# A minibinder for transcription elongation factor GreAB

The target is transcription elongation factor GreAB from Alphaproteobacteria, or possibly one domain of it.

Target sequence: MSKVSRPSVYVTEDELERLSDLAYAVQGREPAATTLIEELSRARITPIEDVPLDVVRMHDRVRFNYDGALYDDFSLVYPNEANIAAKRISILSQVGAMLIGLRAGDSMSWRGADGRDHSLEVLSVTRA

Starting binder: MEKIENIEELKKFLDENPELKEKAKKFAEPFGFSKEEMYEGFLDLAKMGNKYGKEELEKFLNQ

Predicted structure:
Amino acid sequence: MSKVSRPSVYVTEDELERLSDLAYAVQGREPAATTLIEELSRARITPIEDVPLDVVRMHDRVRFNYDGALYDDFSLVYPNEANIAAKRISILSQVGAMLIGLRAGDSMSWRGADGRDHSLEVLSVTRA
Amino acid sequence: MEKIENIEELKKFLDENPELKEKAKKFAEPFGFSKEEMYEGFLDLAKMGNKYGKEELEKFLNQ
């Protein structure tokens, strides 16, 4: 498998532990859990004081492009906090699992389970 | 009127606006929402718009 533009994924040790526990608890029932596990497996474990300010973290507000559409002021949250009206998307979604730990300016591309190519570009991050 | 107060009004609005309905359907799955969660979430969004509920929903879906 070729590496086509897979930026570093920055997470803290606490985030890695919590997100890994969450993903493994539902693996097999939630396809996005496998995606999250894969991204976390390549993550750079980073002390909180060294995490760049423009990295997407849990509860941060993110402006991003997904498949040519702009999504502004969305927050990445745990599944029980998800709510469309509040622009809160679950970490256990394809888009959510791909967003975590990316920096503003980063892009991702992948082939979805639907057989189609998808793309994601982080435009800005506002710390919660 | 531009207000949407219940699921029946939401469904009617989307049925009358096929382009918005398609956008609503395509929004939910990649973000991890079931069909039911999608409708509930869009109803909540429309209610947050109060008397401008249809406009709020359109802005969300057309971004």

All structures, and all judgments of whether a change helps, harms or preserves binding, are computed rather than measured.

## Helix 3, the binder's loops and target I84

The first step makes F33Y/G41A in the starting binder, which serves as the reference until a variant outperforms it. Binder F33 lies in a loop against target A82, N83 and I84, while G41 in helix 3 grazes target I84 and A85. If these substitutions are made, binding is likely to be poorer. The variant has no reliable modelled placement on the target. The added hydroxyl or methyl group may crowd a close fit, but their effects cannot be separated.

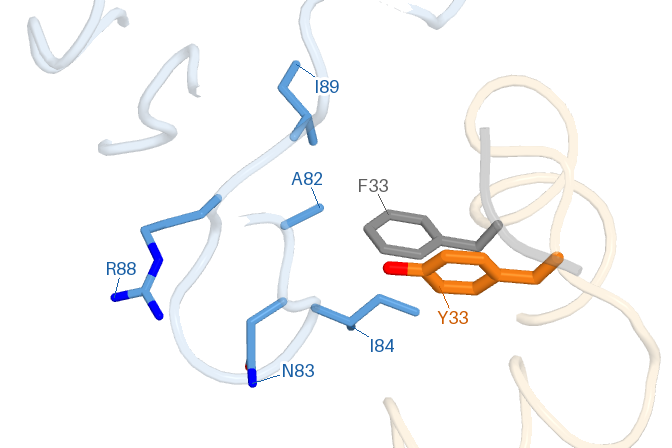
F33Y is overlaid on the earlier design's pose, with the old side chain gray, the new one orange, and target A82, N83, I84, R88 and I89 blue. In every panel, a dashed line is a polar contact in that particular model; the discussion ignores those that don't recur across predictions.

The next step, G41M, changes only the glycine that skims target I84 and A85. Basically, G41M pushes predicted binding downward. No dependable complex emerges. Helix 3 probably passes too close to the target here to accommodate a long side chain.

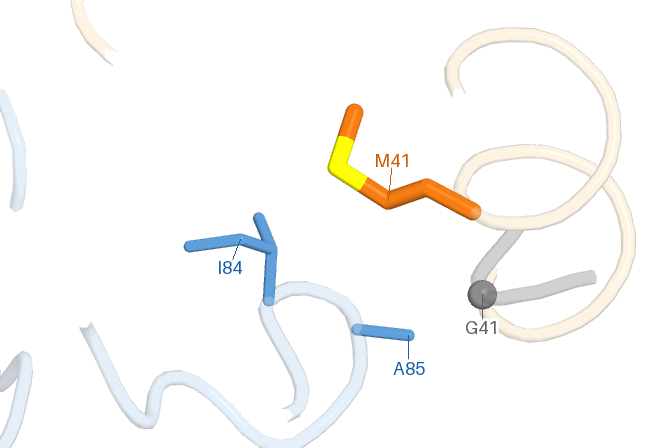
G41M is shown beside target I84 and A85.

Consider N6T, at a binder loop residue with no lasting target contact. Relative to the reference, predicted affinity is neither clearly raised nor lowered. Threonine also stays off the target, which probably explains the indifference, and N6 is retained.

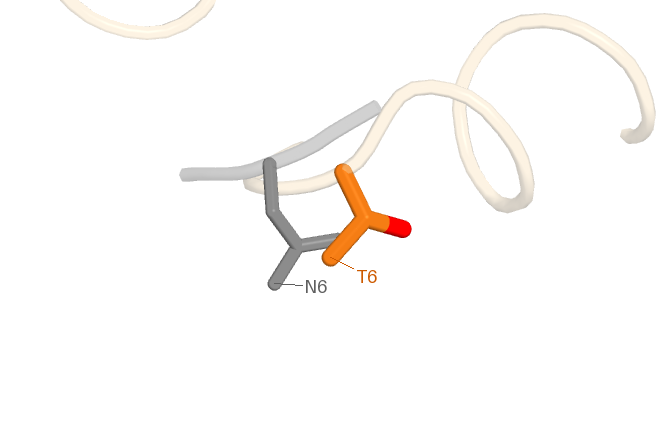
N6T is shown with no target residue near enough to draw.

M38L/F42W alters helix 3, where M38 brushes target I84 and F42 rests against it. Set against the reference, the variant is about indistinguishable in computed binding and is not kept. W42 still meets target I84, but L38 has no steady contact. Binder F31 gains target F74, while binder P30 loses its backbone hydrogen bonds to target Q94 and V95. The gains and losses may roughly cancel.

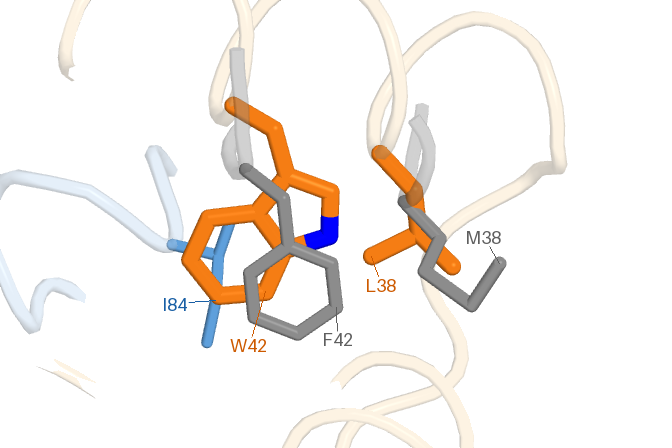
M38L/F42W is shown with target I84.

F42W alone enlarges the ring that rests on target I84 and leaves binder M38 in place. Following F42W, the target is expected to be bound worse than by the reference. The binding arrangement becomes uncertain. Together with the previous step, this suggests that tryptophan is tolerated only with a compensating change, perhaps because leucine at 38 leaves room that methionine does not.

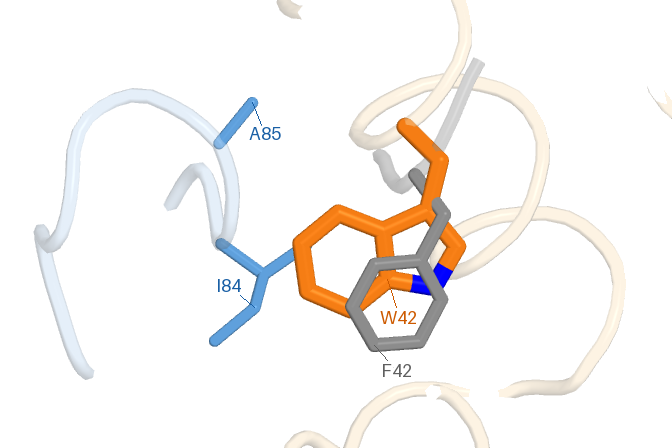
F42W is shown with target I84 and A85.

E37Q/N50S removes a charge from helix 3, where E37 lightly touches target I84, and shortens a loop residue that has no steady target contact. Following these substitutions, modelled binding is enhanced, and the variant becomes the reference. Q37 still only grazes I84 and S50 stays clear, but binder F33 now reaches target I89. The benefit may come indirectly from better seating of that ring, and neither substitution can be credited alone.

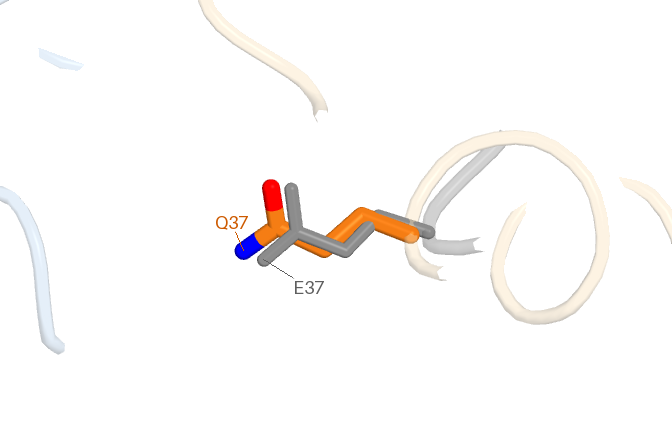
E37Q is shown with no target residue close enough to include.

E5N/A46L changes a loop residue and a helix 3 residue, neither in regular contact with the target. If this pair is introduced, binding is likely to be poorer than for the reference. The new side chains also stay off the target, yet binder P30 loses its backbone hydrogen bonds to target Q94 and V95, and binder F31 loses its contact with target Y66. One possibility is that the bulkier leucine shifts the binder's helices and disturbs the interface from a distance.

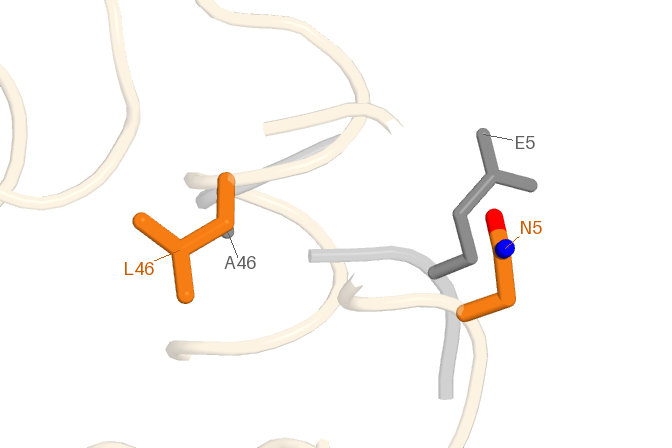
E5N/A46L is shown with the old binder overlaid on the new pose and no target residue near enough to draw.

F42M/M48R replaces helix 3 residues that lie against target I84 and A85, respectively. In short, the pair pushes predicted binding downward. R48 forms a hydrogen bond to the backbone of target A85, but M42 hardly reaches I84, and binder F60 parts from target F74. The new polar bond apparently does not repay the lost hydrophobic packing.

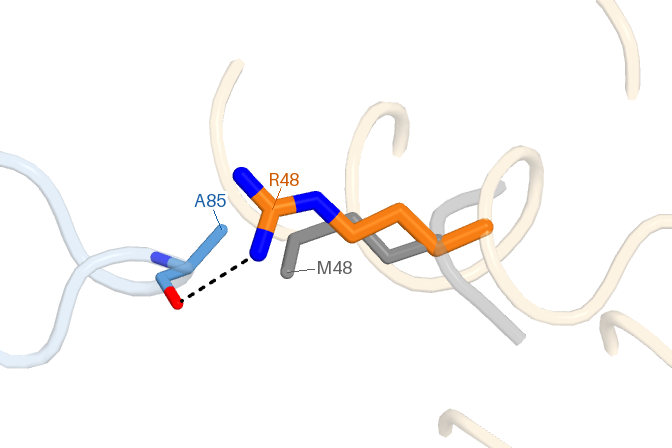
M48R is shown with target A85.

## The binder's phenylalanines and the target's strands

F31T/F33K exchanges aromatic rings for a small polar side chain and a charged one. In the reference, F31 of helix 2 nestles among target F64, Y66, Y71, I89 and V95, while F33 covers target A82, N83, I84 and I89. Set against the reference, this variant is far inferior in computed binding. No trustworthy placement is found. Threonine is probably too small to fill the space F31 leaves, and burying lysine's charge would be costly, though the step does not separate these effects.

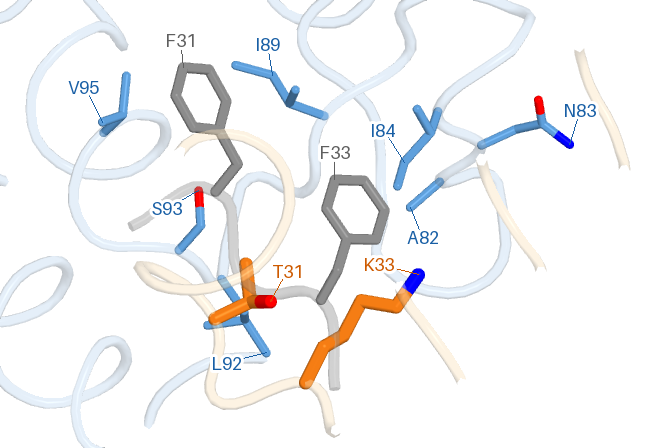
F31T/F33K is overlaid on the earlier design's pose, with target A82, N83, I84, I89, L92, S93 and V95.

P30K/F31H changes that same helix 2 phenylalanine and its neighbour. Binder P30 leans on target Y66, and its backbone hydrogen-bonds to the backbone of target Q94 and V95. Following P30K/F31H, the target is expected to be bound far worse than by the reference. The complex is too uncertain to show new contacts. Histidine keeps a ring but is more polar, which may suit this hydrophobic patch poorly, and the lysine may also contribute.

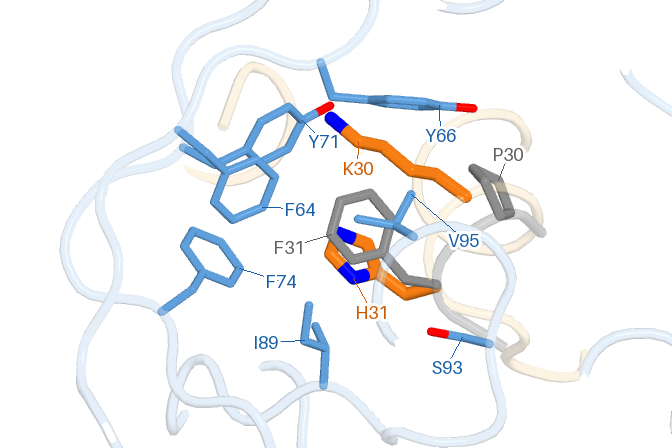
P30K/F31H is overlaid on the earlier design's pose, with target F64, Y66, Y71, F74, I89, S93 and V95.

F60D puts aspartate in helix 4, where the phenylalanine contacts target F74, I84 and K87. Following F60D, predicted binding is greatly reduced. The binder no longer settles convincingly on the target. Although aspartate could in principle pair with K87, this position appears to need a large nonpolar group against F74 and I84.

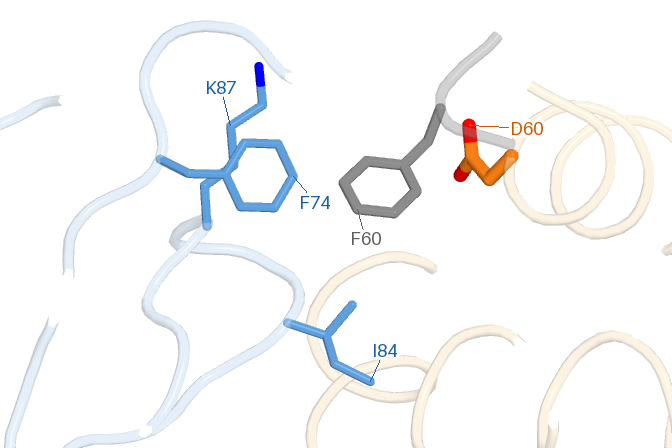
F60D is shown with target F74, I84 and K87.

Consider F33K/F60L, which replaces the loop ring on target A82, N83, I84 and I89 and the helix 4 ring on target F74, I84 and K87. Relative to the reference, modelled affinity is sharply lowered. There is no reliable complex to inspect. Leucine preserves nonpolar character at 60, but with lysine also present at 33, the step cannot show whether it would serve on its own.

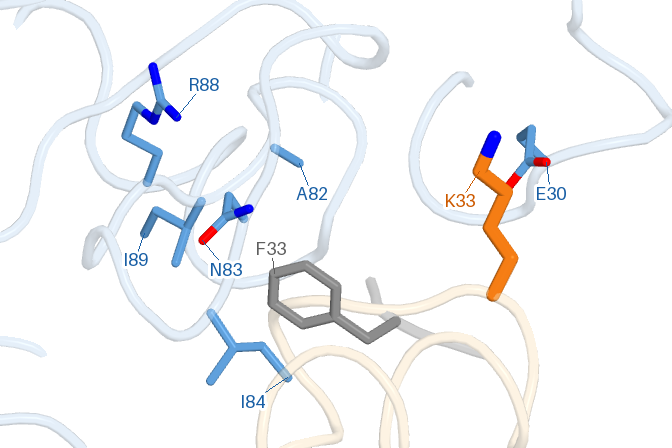
F33K is overlaid on the earlier design's pose, with target E30, A82, N83, I84, R88 and I89.

## Contacts around target A85, Y66 and F74

G41Y/L45A redistributes bulk along helix 3, where G41 skims target I84 and A85 and L45 presses on A85. If this exchange is made, binding is likely to be much poorer. The variant's position on the target is unresolved. Tyrosine may obstruct the close approach of the helix, as inferred for methionine at 41, while alanine at 45 probably gives up useful packing.

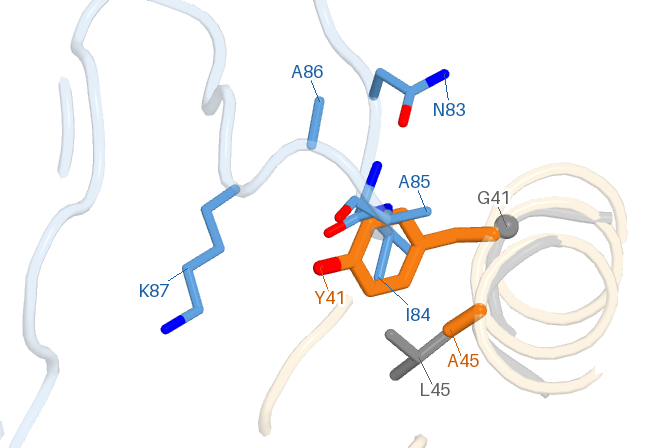
G41Y/L45A is overlaid on the earlier design's pose, with target N83, I84, A85, A86 and K87.

P30M/D44E replaces the proline that touches target Y66 and bonds to the backbone of Q94 and V95, and lengthens a helix 3 aspartate that only grazes target A85. Overall, the pair pushes predicted binding upward, and it joins E37Q/N50S in the reference. E44 hydrogen-bonds to target N83 and sits against A85. M30 keeps the Y66 contact but lacks the backbone bonds, and binder F31 loses touch with Y66. Glutamate's longer reach plausibly outweighs those losses, although D44E is not tested alone.

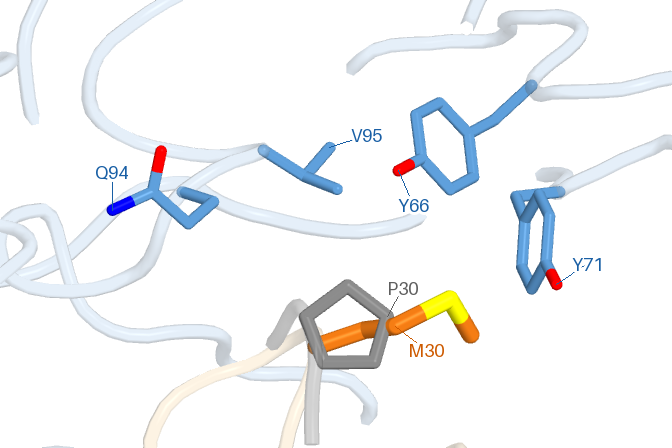
P30M is shown with target Y66, Y71, Q94 and V95.

M30A trims the new methionine, which rests on target Y66, to a methyl side chain. Set against the reference, the variant is superior in computed binding and takes its place. A30 still touches Y66, and the backbone hydrogen bonds to target Q94 and V95 return. A compact residue seems to let helix 2 draw close enough to form them, consistent with proline also allowing these bonds.

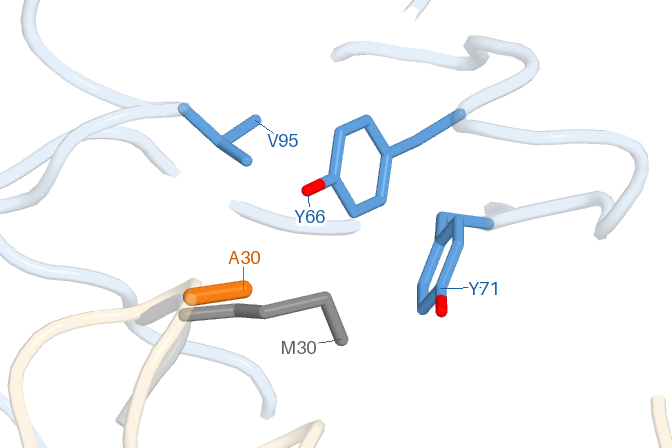
M30A is shown with target Y66, Y71 and V95.

F42W/F60V enlarges the helix 3 ring on target I84 and shrinks the helix 4 residue lying against target F74 and I84. Following this pair, the target is expected to be bound far worse than by the reference. W42 keeps I84, but V60 makes no lasting contact, binder F27 loses target F74, and binder A30 loses its backbone bond to target Q94.

New hydrogen bonds link the A30 backbone to target S93, the F31 backbone to that of target S90, and Q37 to the backbone of target P79. The interface appears to shift, with these bonds failing to make up for the packing lost around F74.

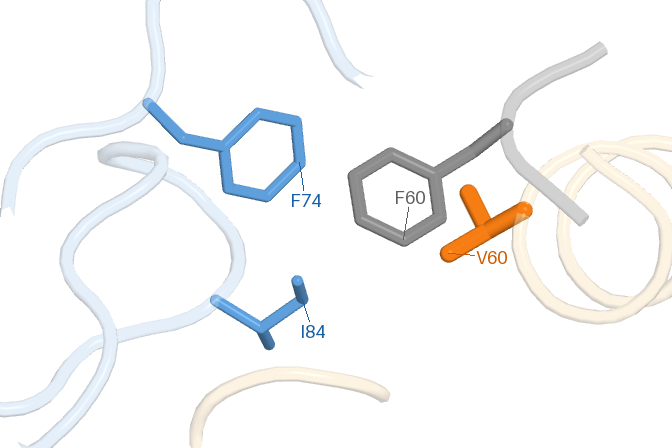
F60V is shown with target F74 and I84.

## The whole interface

The best design overall carries P30A/E37Q/D44E/N50S. It is predicted to bind far better than the starting binder, and its interface is modelled with confidence.

Final sequence: MEKIENIEELKKFLDENPELKEKAKKFAEAFGFSKEQMYEGFLELAKMGSKYGKEELEKFLNQ

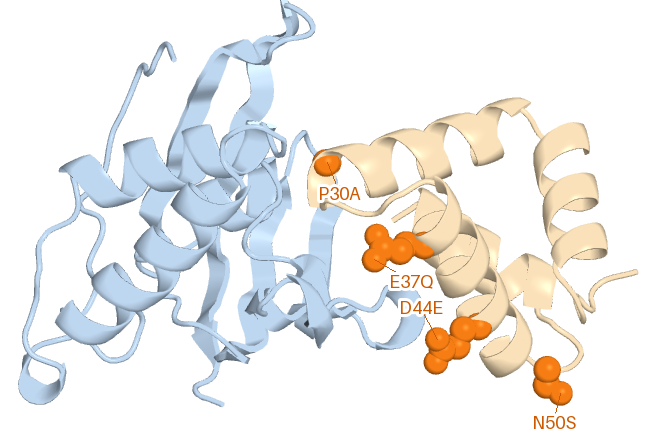
The final complex is shown with the target pale blue, the binder pale orange, and side chains that differ from the start as orange spheres.

## What this target wants from a binder

The predictions favor a cluster of phenylalanines covering target I84 and the neighbouring strands. In the final model, binder F27 meets target Y71, F74 and I84, and binder F31 sits among target F64, Y71, I89 and V95. Binder F33, F42 and F60 also converge on I84, with F33 reaching target A82 and F60 reaching target F74. Single substitutions support keeping F42 and F60. The evidence for F31 and F33 comes from paired changes, and the case for F27 rests on its contacts alone.

Around this cluster, the predictions favor small residues where the binder approaches closely: alanine at 30, which permits backbone bonds to target Q94 and V95, and glycine at 41. Leucine at 45 covers target A85, and glutamate at 44 reaches both A85 and N83. Q37 and S50 are favored as a pair despite having little direct contact.

The predictions argue against polar or charged replacements in the aromatic cluster, added bulk at 41, and tryptophan at 42 without a compensating neighbour. They also caution against assuming that positions off the interface are free to change, or that a new hydrogen bond will repay lost hydrophobic packing.